# Single and combined edits to a nanobody against a bacterial antibiotic biosynthesis monooxygenase

An arginine stands out on one helical face of this bacterial antibiotic biosynthesis monooxygenase, amid glutamates, lysines and a small hydrophobic patch. The binder is a nanobody (VHH) modelled against that face. All structures and binding changes described here are computational predictions, not laboratory measurements.

Target sequence: MIHVTATAYIVKGRRQEFIREFNANIPNVLTEKGCIQYIPTVDLVSGIERQIPPEEDTVVIIEQWKTIEDLEKHLVAPHMLEYRERVKDLVRSAELRITTSQLNSENA

Starting nanobody sequence: QVQLQESGGGLVQPGGSLRLSCAASGTTEPLGLAGWYRQAPGKERELVASIVLHGYAGYAESVEGRFTISRDNVKNTLYLQMNSLKPEDTAMYYCRDERTGSWGQGTQVTVSS

Backbone model:
């Protein structure tokens, strides 16, 4: 079980445009083998002390994949290449945190 | 710092073939997600092919079936085999390390009779 937190840093003022393009691609991603979760989120102002400062030009994508192989195939799927072209002028940079579940792990 | 150097471009007749290479240096680890892009005169740079560390590959519709991306993780080198070349494939070709955003300097491919 693979968990991905993908942070996209968006060009100022264009976050809603990015979210529209992202949402348009979600049905394609949800049909991929091993895709369990694929959700765009934005920072919520919570008042919780340890929350890092909320950012207006950031989208955090919450993903879950059965295997690392499924995630790798996702990155080169035809709809993902098309998606990257559609958003190329909207995204300044992105970073991924890729983690594996330790649930019920005795020897992790 | 990752440095990328393309080679293998040249002049070729329509229907011909070329194999491009992109050597990565400045790192001991293989590149992760990487790709080949091209830029024709007066046009924006466009993604042609992409490949993950373990060899799964994807292609732009315009080149699928004619181009093959591959990699040698020991030599840390990307390849683009281009077959059945058309005048429309004329462009400067660049490799890119998608993790760092690093680009090579490019290699010219010209398809002309």
């Amino acid at each position: 079980m693979i968990h991905v937190t993908a942070t996209a840093y968006i060009v100022k003022g264009r976050r809603q445009e990015f979210i529209r393009e992202f949402n348009a691609n979600i049905p394609n991603v949800l049909t991929e083998k091993g895709c369990i979760q694929y959700i765009p989120t934005v920072d919520l102002v919570s008042g919780i002390e340890r929350q890092i400062p909320p950012e207006e030009d950031t989208v955090v994508i919450i993903e879950q994949w059965k295997t690392i192989e499924d995630l790798e195939k996702h990155l080169v799927a035809p709809h993902m290449l098309e998606y990257r072209e559609r958003v190329k002028d909207l995204v300044r940079s992105a970073e991924l945190r890729i983690t594996t579940s330790q649930l019920n792990s005795e020897n992790a | 710092q990752v440095q990328l150097q393309e080679s293998g471009g040249g002049l070729v007749q329509p229907g011909g073939s070329l194999r491009l290479s992109c050597a990565a240096s400045g790192t001991t680890e293989p590149l992760g997600l990487a790709g080949w892009y091209r830029q024709a005169p007066g046009k924006e740079r466009e993604l042609v092919a992409s490949i993950v560390l373990h060899g799964y590959a994807g292609y732009a519709e315009s080149v699928e079936g004619r181009f093959t991306i591959s990699r040698d993780n020991v030599k840390n080198t990307l390849y683009l085999q281009m077959n059945s070349l058309k005048p429309e494939d004329t462009a400067m070709y660049y490799c890119r390390d998608e993790r760092t955003g690093s680009w090579g300097q490019g290699t010219q491919v010209t398809v002309s009779s």

Residues are numbered sequentially along each chain, not by an antibody scheme. The arginine is the target's R84, which initially hydrogen-bonds to S50 in the binder's CDR2. In the same loop, V52 and H54 meet target E72, and Y56 meets target E69 and K73. In the framework, L47 rests on target L81 and E44 forms a salt bridge with target K88. Every edit is to the binder, and each round starts from the best design so far.

## Round 1: E98R

Once E98R is in the sequence, predicted affinity is far lower, and the edit is dropped. E98, in CDR3, lies just within reach of target R84. The variant has no reliable pose, but placing one arginine beside another plausibly turns attraction into repulsion.

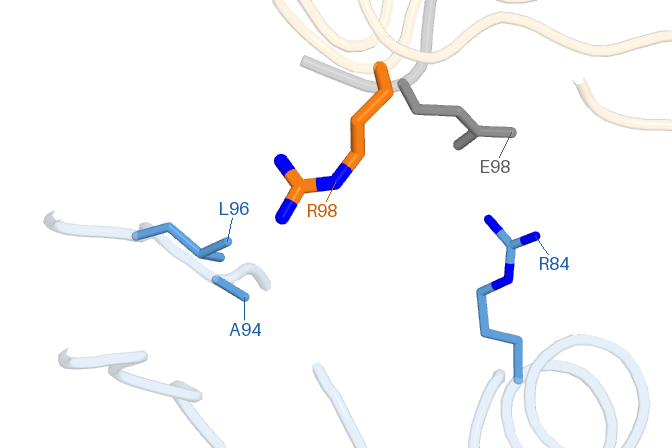
E98R overlaid on the earlier pose near target R84, A94 and L96, with the old side chain gray, the new one orange and target residues blue. The close-ups each come from a single predicted structure, whose polar contacts are dashed; the text goes by what most predictions agree on, which may be fewer bonds.

## Round 2: G58A

All told, the G58A variant is predicted to bind much more weakly and is set aside. G58, in CDR2, grazes target V76 and L81. The complex becomes uncertain, suggesting that even a methyl group is too large or that the backbone needs glycine's flexibility.

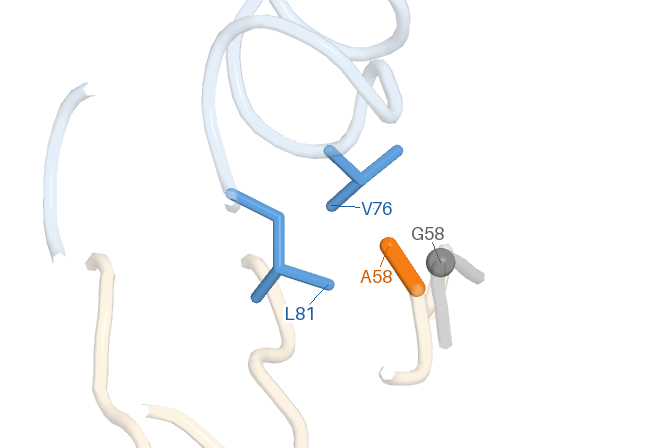
G58A beside target V76 and L81.

## Round 3: G58F

G58F appears highly detrimental to predicted binding and is not kept. Phenylalanine might suit the hydrophobic V76 and L81 of the target, yet no dependable pose emerges. As with alanine, limited space is a likely explanation.

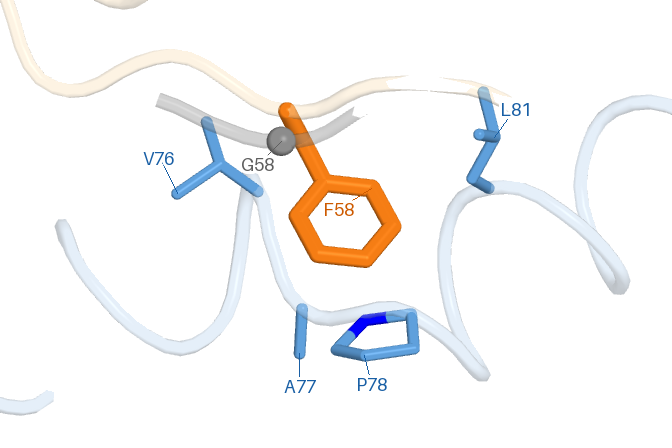
G58F with target V76, A77, P78 and L81.

## Round 4: S50Q/V52Y/A57W

Carrying S50Q/V52Y/A57W, the binder is expected to be far weaker than the best design so far, which stands. These CDR2 positions face target R84, E72 and V76, respectively. Enlarging all three may crowd the interface, but the unresolved pose singles out none of them.

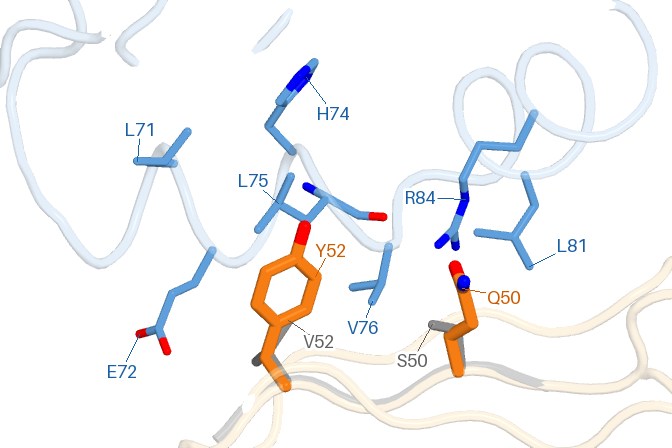
V52Y and S50Q overlaid on the earlier pose, near target E72, V76, L81 and R84.

## Round 5: S50D/Y56F/Y59L

Following S50D/Y56F/Y59L, predicted binding is much weaker, and the set is discarded. Aspartate could pair with target R84, but phenylalanine lacks the hydroxyl available to Y56 for bonding to target E69. Y59, also in CDR2, only skims target L81. Without a credible pose, their effects cannot be separated.

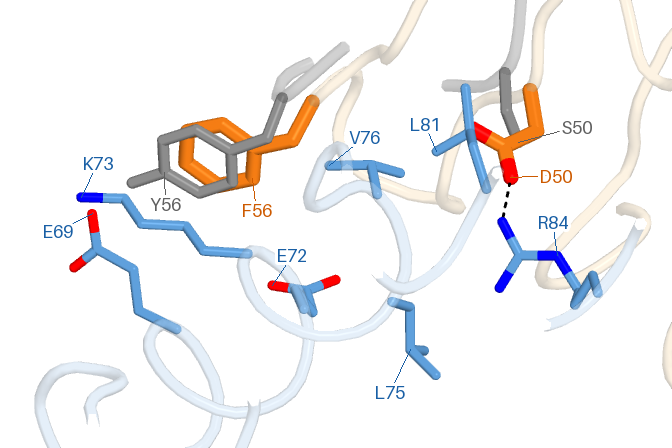
Y56F and S50D with target E69, E72, K73, L81 and R84.

## Round 6: S50R

With S50R in the sequence, predicted affinity falls steeply, so serine stays. A compact hydrogen-bond partner for target R84 gives way to a long side chain of like charge. No settled pose is found, and both size and repulsion could contribute.

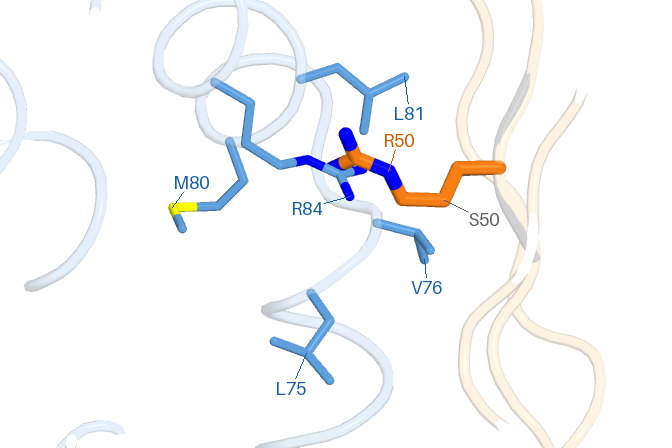
S50R overlaid on the earlier pose, near target V76, L81 and R84.

## Round 7: Y56A

Overall, the Y56A variant is modelled as binding far more weakly and is dropped. Tyrosine lies against target E69 and K73 and hydrogen-bonds to E69. Alanine probably cannot cover that surface, and the binder's placement becomes uncertain.

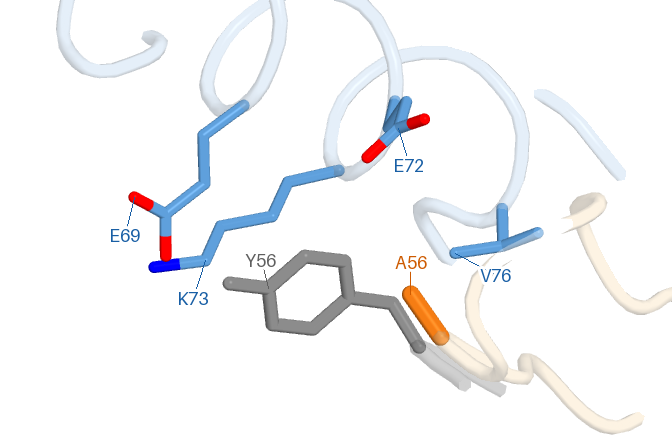
Y56A opposite target E69, E72, K73 and V76.

## Round 8: V52T

V52T appears beneficial to predicted binding and is carried forward. Valine simply rests against target E72. Threonine keeps that contact, adds a hydrogen bond to E72 and reaches target V76, while binder H54 gains a backbone hydrogen bond to E72. A hydroxyl on a similarly shaped side chain seems to suit the carboxylate, despite binder E61 now lying near target E82.

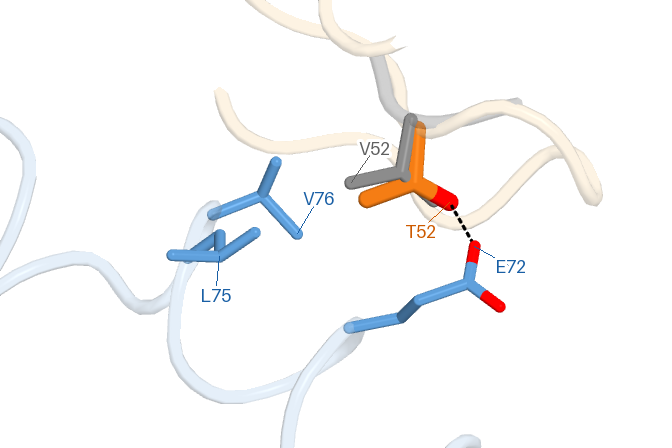
V52T with target E72, L75 and V76.

## Round 9: Y56L

Carrying Y56L, the binder is predicted to be much weaker than the V52T design, which remains the best so far. Leucine retains contact with target E72 and K73 and adds V76, but gives up E69 and its hydrogen bond. Binder T52 also loses its packing, and H54 its backbone bond. These losses apparently outweigh new contacts from L47 and S50.

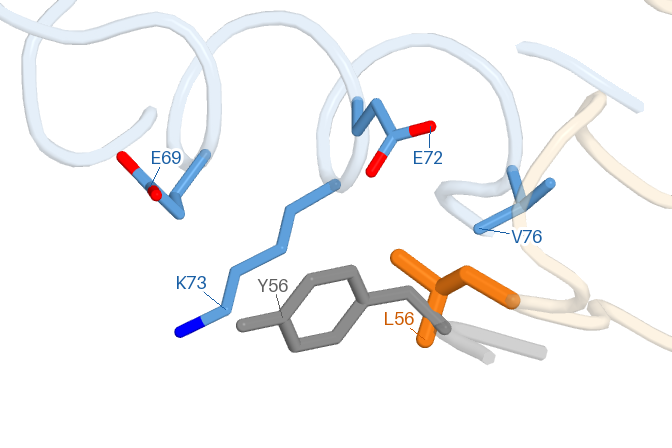
Y56L against target E69, E72, K73 and V76.

## Round 10: H54R/Y56L

Following H54R/Y56L, the binder is expected to bind more weakly, and the pair is not kept. L56 again trades target E69 for V76, while R54 replaces histidine's hydrogen bonds to target E72 with a salt bridge. The loss is smaller than with Y56L alone, suggesting that arginine partly compensates.

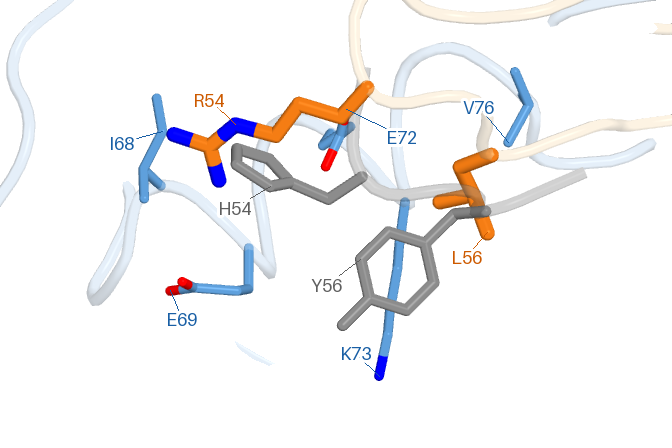
Y56L and H54R near target I68, E69, E72, K73 and V76.

## Round 11: L33I/S50W/L53N

Once L33I/S50W/L53N is introduced, computed affinity is far lower, and the edits are discarded. L33, in CDR1, brushes target V76 and R84, and L53, in CDR2, brushes E72. Tryptophan may overfill position 50, although no trustworthy pose is available to show which edit is responsible.

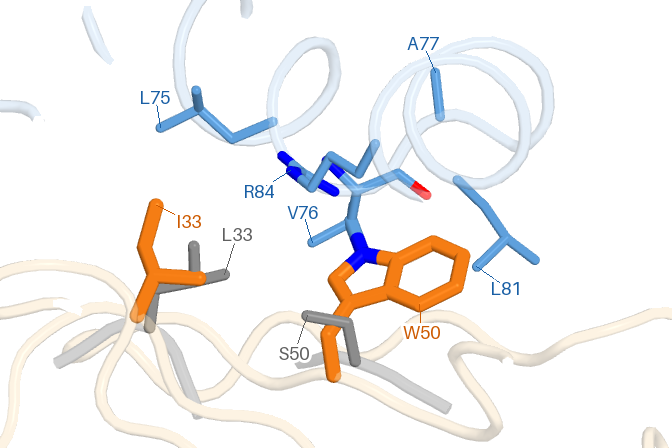
S50W and L33I with target L75, V76, L81 and R84.

## Round 12: S50Q/Y59F

Taken together, S50Q/Y59F greatly weakens predicted binding and is set aside. Q50 hydrogen-bonds to target R84, which serine only grazes in the best design so far, and F59 remains marginal to target L81. However, binder E98 loses its salt bridge with R84. Glutamine may compete for the arginine, though Y59F could also contribute.

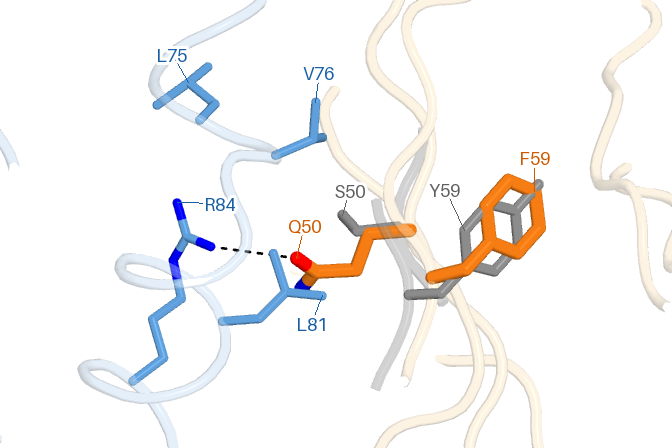
S50Q and Y59F beside target L75, V76, L81 and R84.

## Round 13: L33D

L33D appears strongly detrimental to predicted binding, so leucine stays. Although target R84 is nearby, the variant has no convincing pose. Placing a charge beside hydrophobic target V76 may cost more than pairing with the arginine could return.

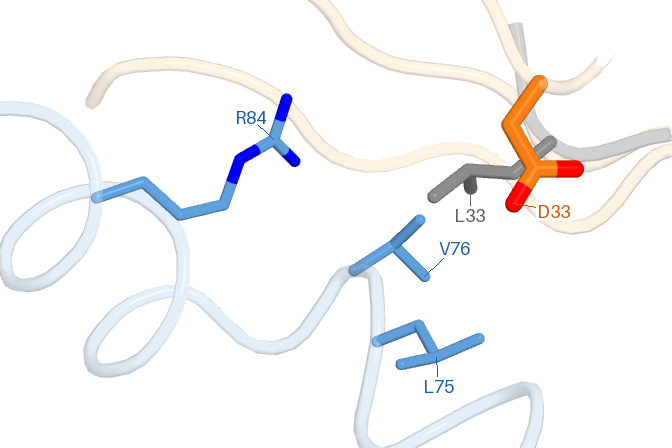
L33D near target L75, V76 and R84.

## Round 14: E29S/Y56L/G101A

Carrying E29S/Y56L/G101A, the binder is predicted to be stronger than the best design so far, and all three edits are kept. L56 again covers target E72, K73 and V76. A101, in CDR3, now lightly meets target V91 and R92, and framework Y37 and R45 settle against target K88. Position 29, in CDR1, has no steady contact before or after. Since Y56L alone is unfavorable, the gain presumably depends on E29S, G101A or both.

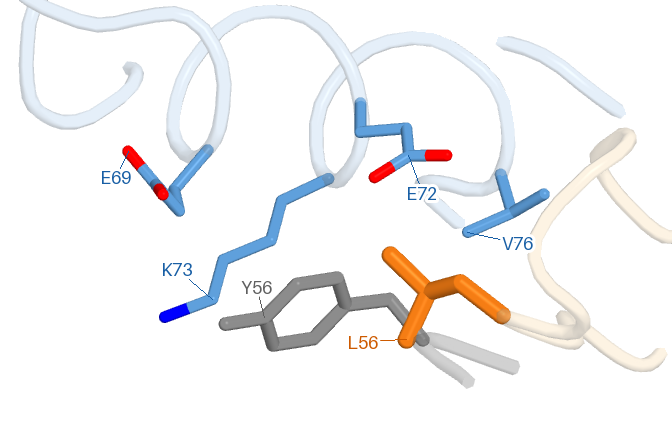
Y56L with target E69, E72, K73 and V76.

## Round 15: I51T/G58E

Following I51T/G58E, modelled binding is far weaker, and the pair is dropped. Both CDR2 positions border target V76, and the variant cannot be placed reliably. Added polarity may suit this patch poorly, and the loss of G58 echoes rounds 2 and 3.

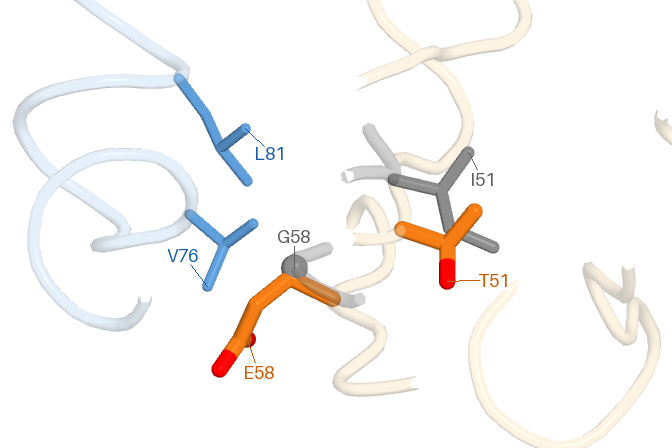
G58E and I51T near target V76 and L81.

## Round 16: Y59G/E98Y/R99Y

With Y59G/E98Y/R99Y in the sequence, predicted affinity drops sharply, and the set is not kept. Beforehand, E98 lies against target R84 and R99 makes a backbone-to-backbone hydrogen bond with target A94. Two tyrosines might disturb this CDR3 arrangement, but the pose is indeterminate and Y59G may also matter.

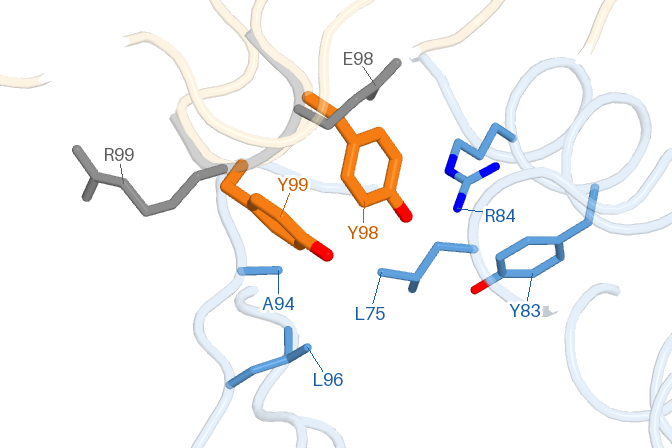
R99Y and E98Y with target Y83, R84, A94 and L96.

## Round 17: L56I

On balance, the L56I variant is predicted to bind much more weakly, so leucine remains. Isoleucine keeps target E72 and K73 but misses V76. Binder T52 loses contact with target L75, and Y37 and R45 with target K88. Branching closer to the backbone may shift the whole binder.

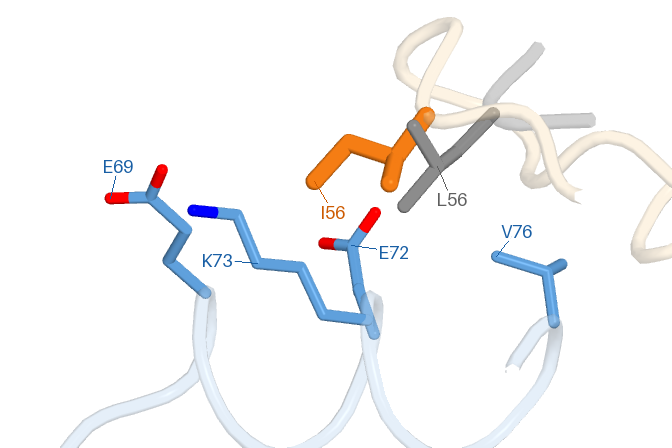
L56I opposite target E69, E72, K73 and V76.

## Round 18: S50R/G58S

S50R/G58S appears very harmful to predicted binding and is discarded. S50 here touches target L81 and hydrogen-bonds to R84, while G58 skirts V76 and L81. No stable placement emerges, consistent with earlier single edits at both positions.

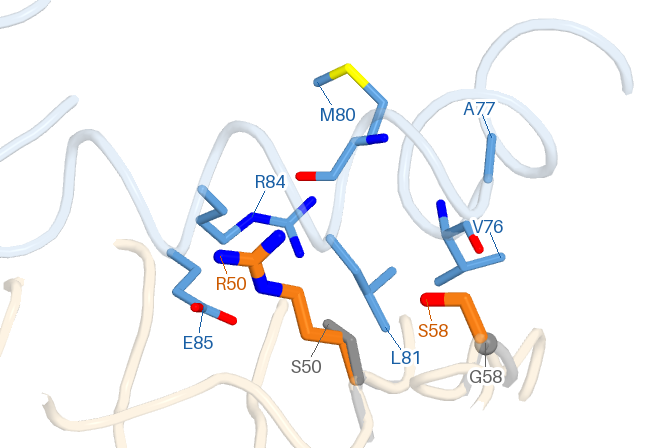
S50R and G58S overlaid on the earlier pose, near target V76, L81, R84 and E85.

## Round 19: P30R/H54R

Carrying P30R/H54R, the binder is expected to be stronger than the best design so far, and both edits are kept. R54 stays against target E72 but lacks histidine's hydrogen bond, and CDR1 position 30 has no steady contact before or after. The contacts do not explain the gain. Added positive charge may help, but neither edit can be credited alone.

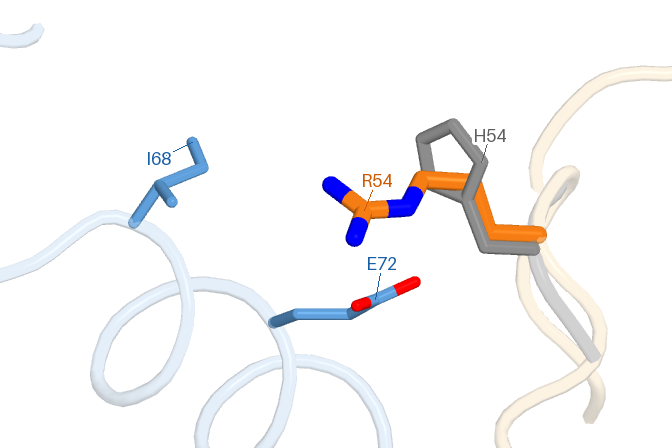
H54R beside target I68 and E72.

## The resulting design

The best design overall carries E29S/P30R/V52T/H54R/Y56L/G101A. It has a confidently modelled interface and is predicted to bind far more strongly than the starting nanobody.

Final nanobody sequence: QVQLQESGGGLVQPGGSLRLSCAASGTTSRLGLAGWYRQAPGKERELVASITLRGLAGYAESVEGRFTISRDNVKNTLYLQMNSLKPEDTAMYYCRDERTASWGQGTQVTVSS

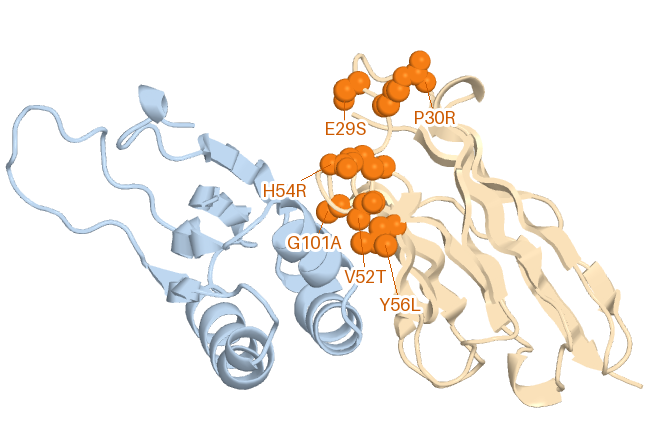
The final complex, with the target pale blue, the binder pale orange and side chains that differ from the start as orange spheres.

## What this target wants from a binder

Around target E72, the predictions favor a small hydrogen-bond donor at binder position 52, where threonine gives the clearest single-edit gain. Arginine at 54 is favored in company with other edits. Position 56 needs a sizeable side chain of suitable shape: tyrosine reaching target E69, or leucine reaching V76 when E29S/G101A is also present.

Around target L81 and R84, the predictions favor retaining the binder's hydrophobic L33 and L47, small S50, acidic E98 and side-chain-free G58. Framework Y37, E44, R45 and W103, with CDR3 R96, surround target K88, while R99 and A101 meet the target strand at A94 and R92. These last contacts are modelled but not tested individually.

The predictions disfavor positive charge at binder positions 50 and 98, aspartate at 33, alanine or isoleucine at 56, and every tested replacement of G58. Larger residues at 50 also appear only in variants predicted to bind more weakly.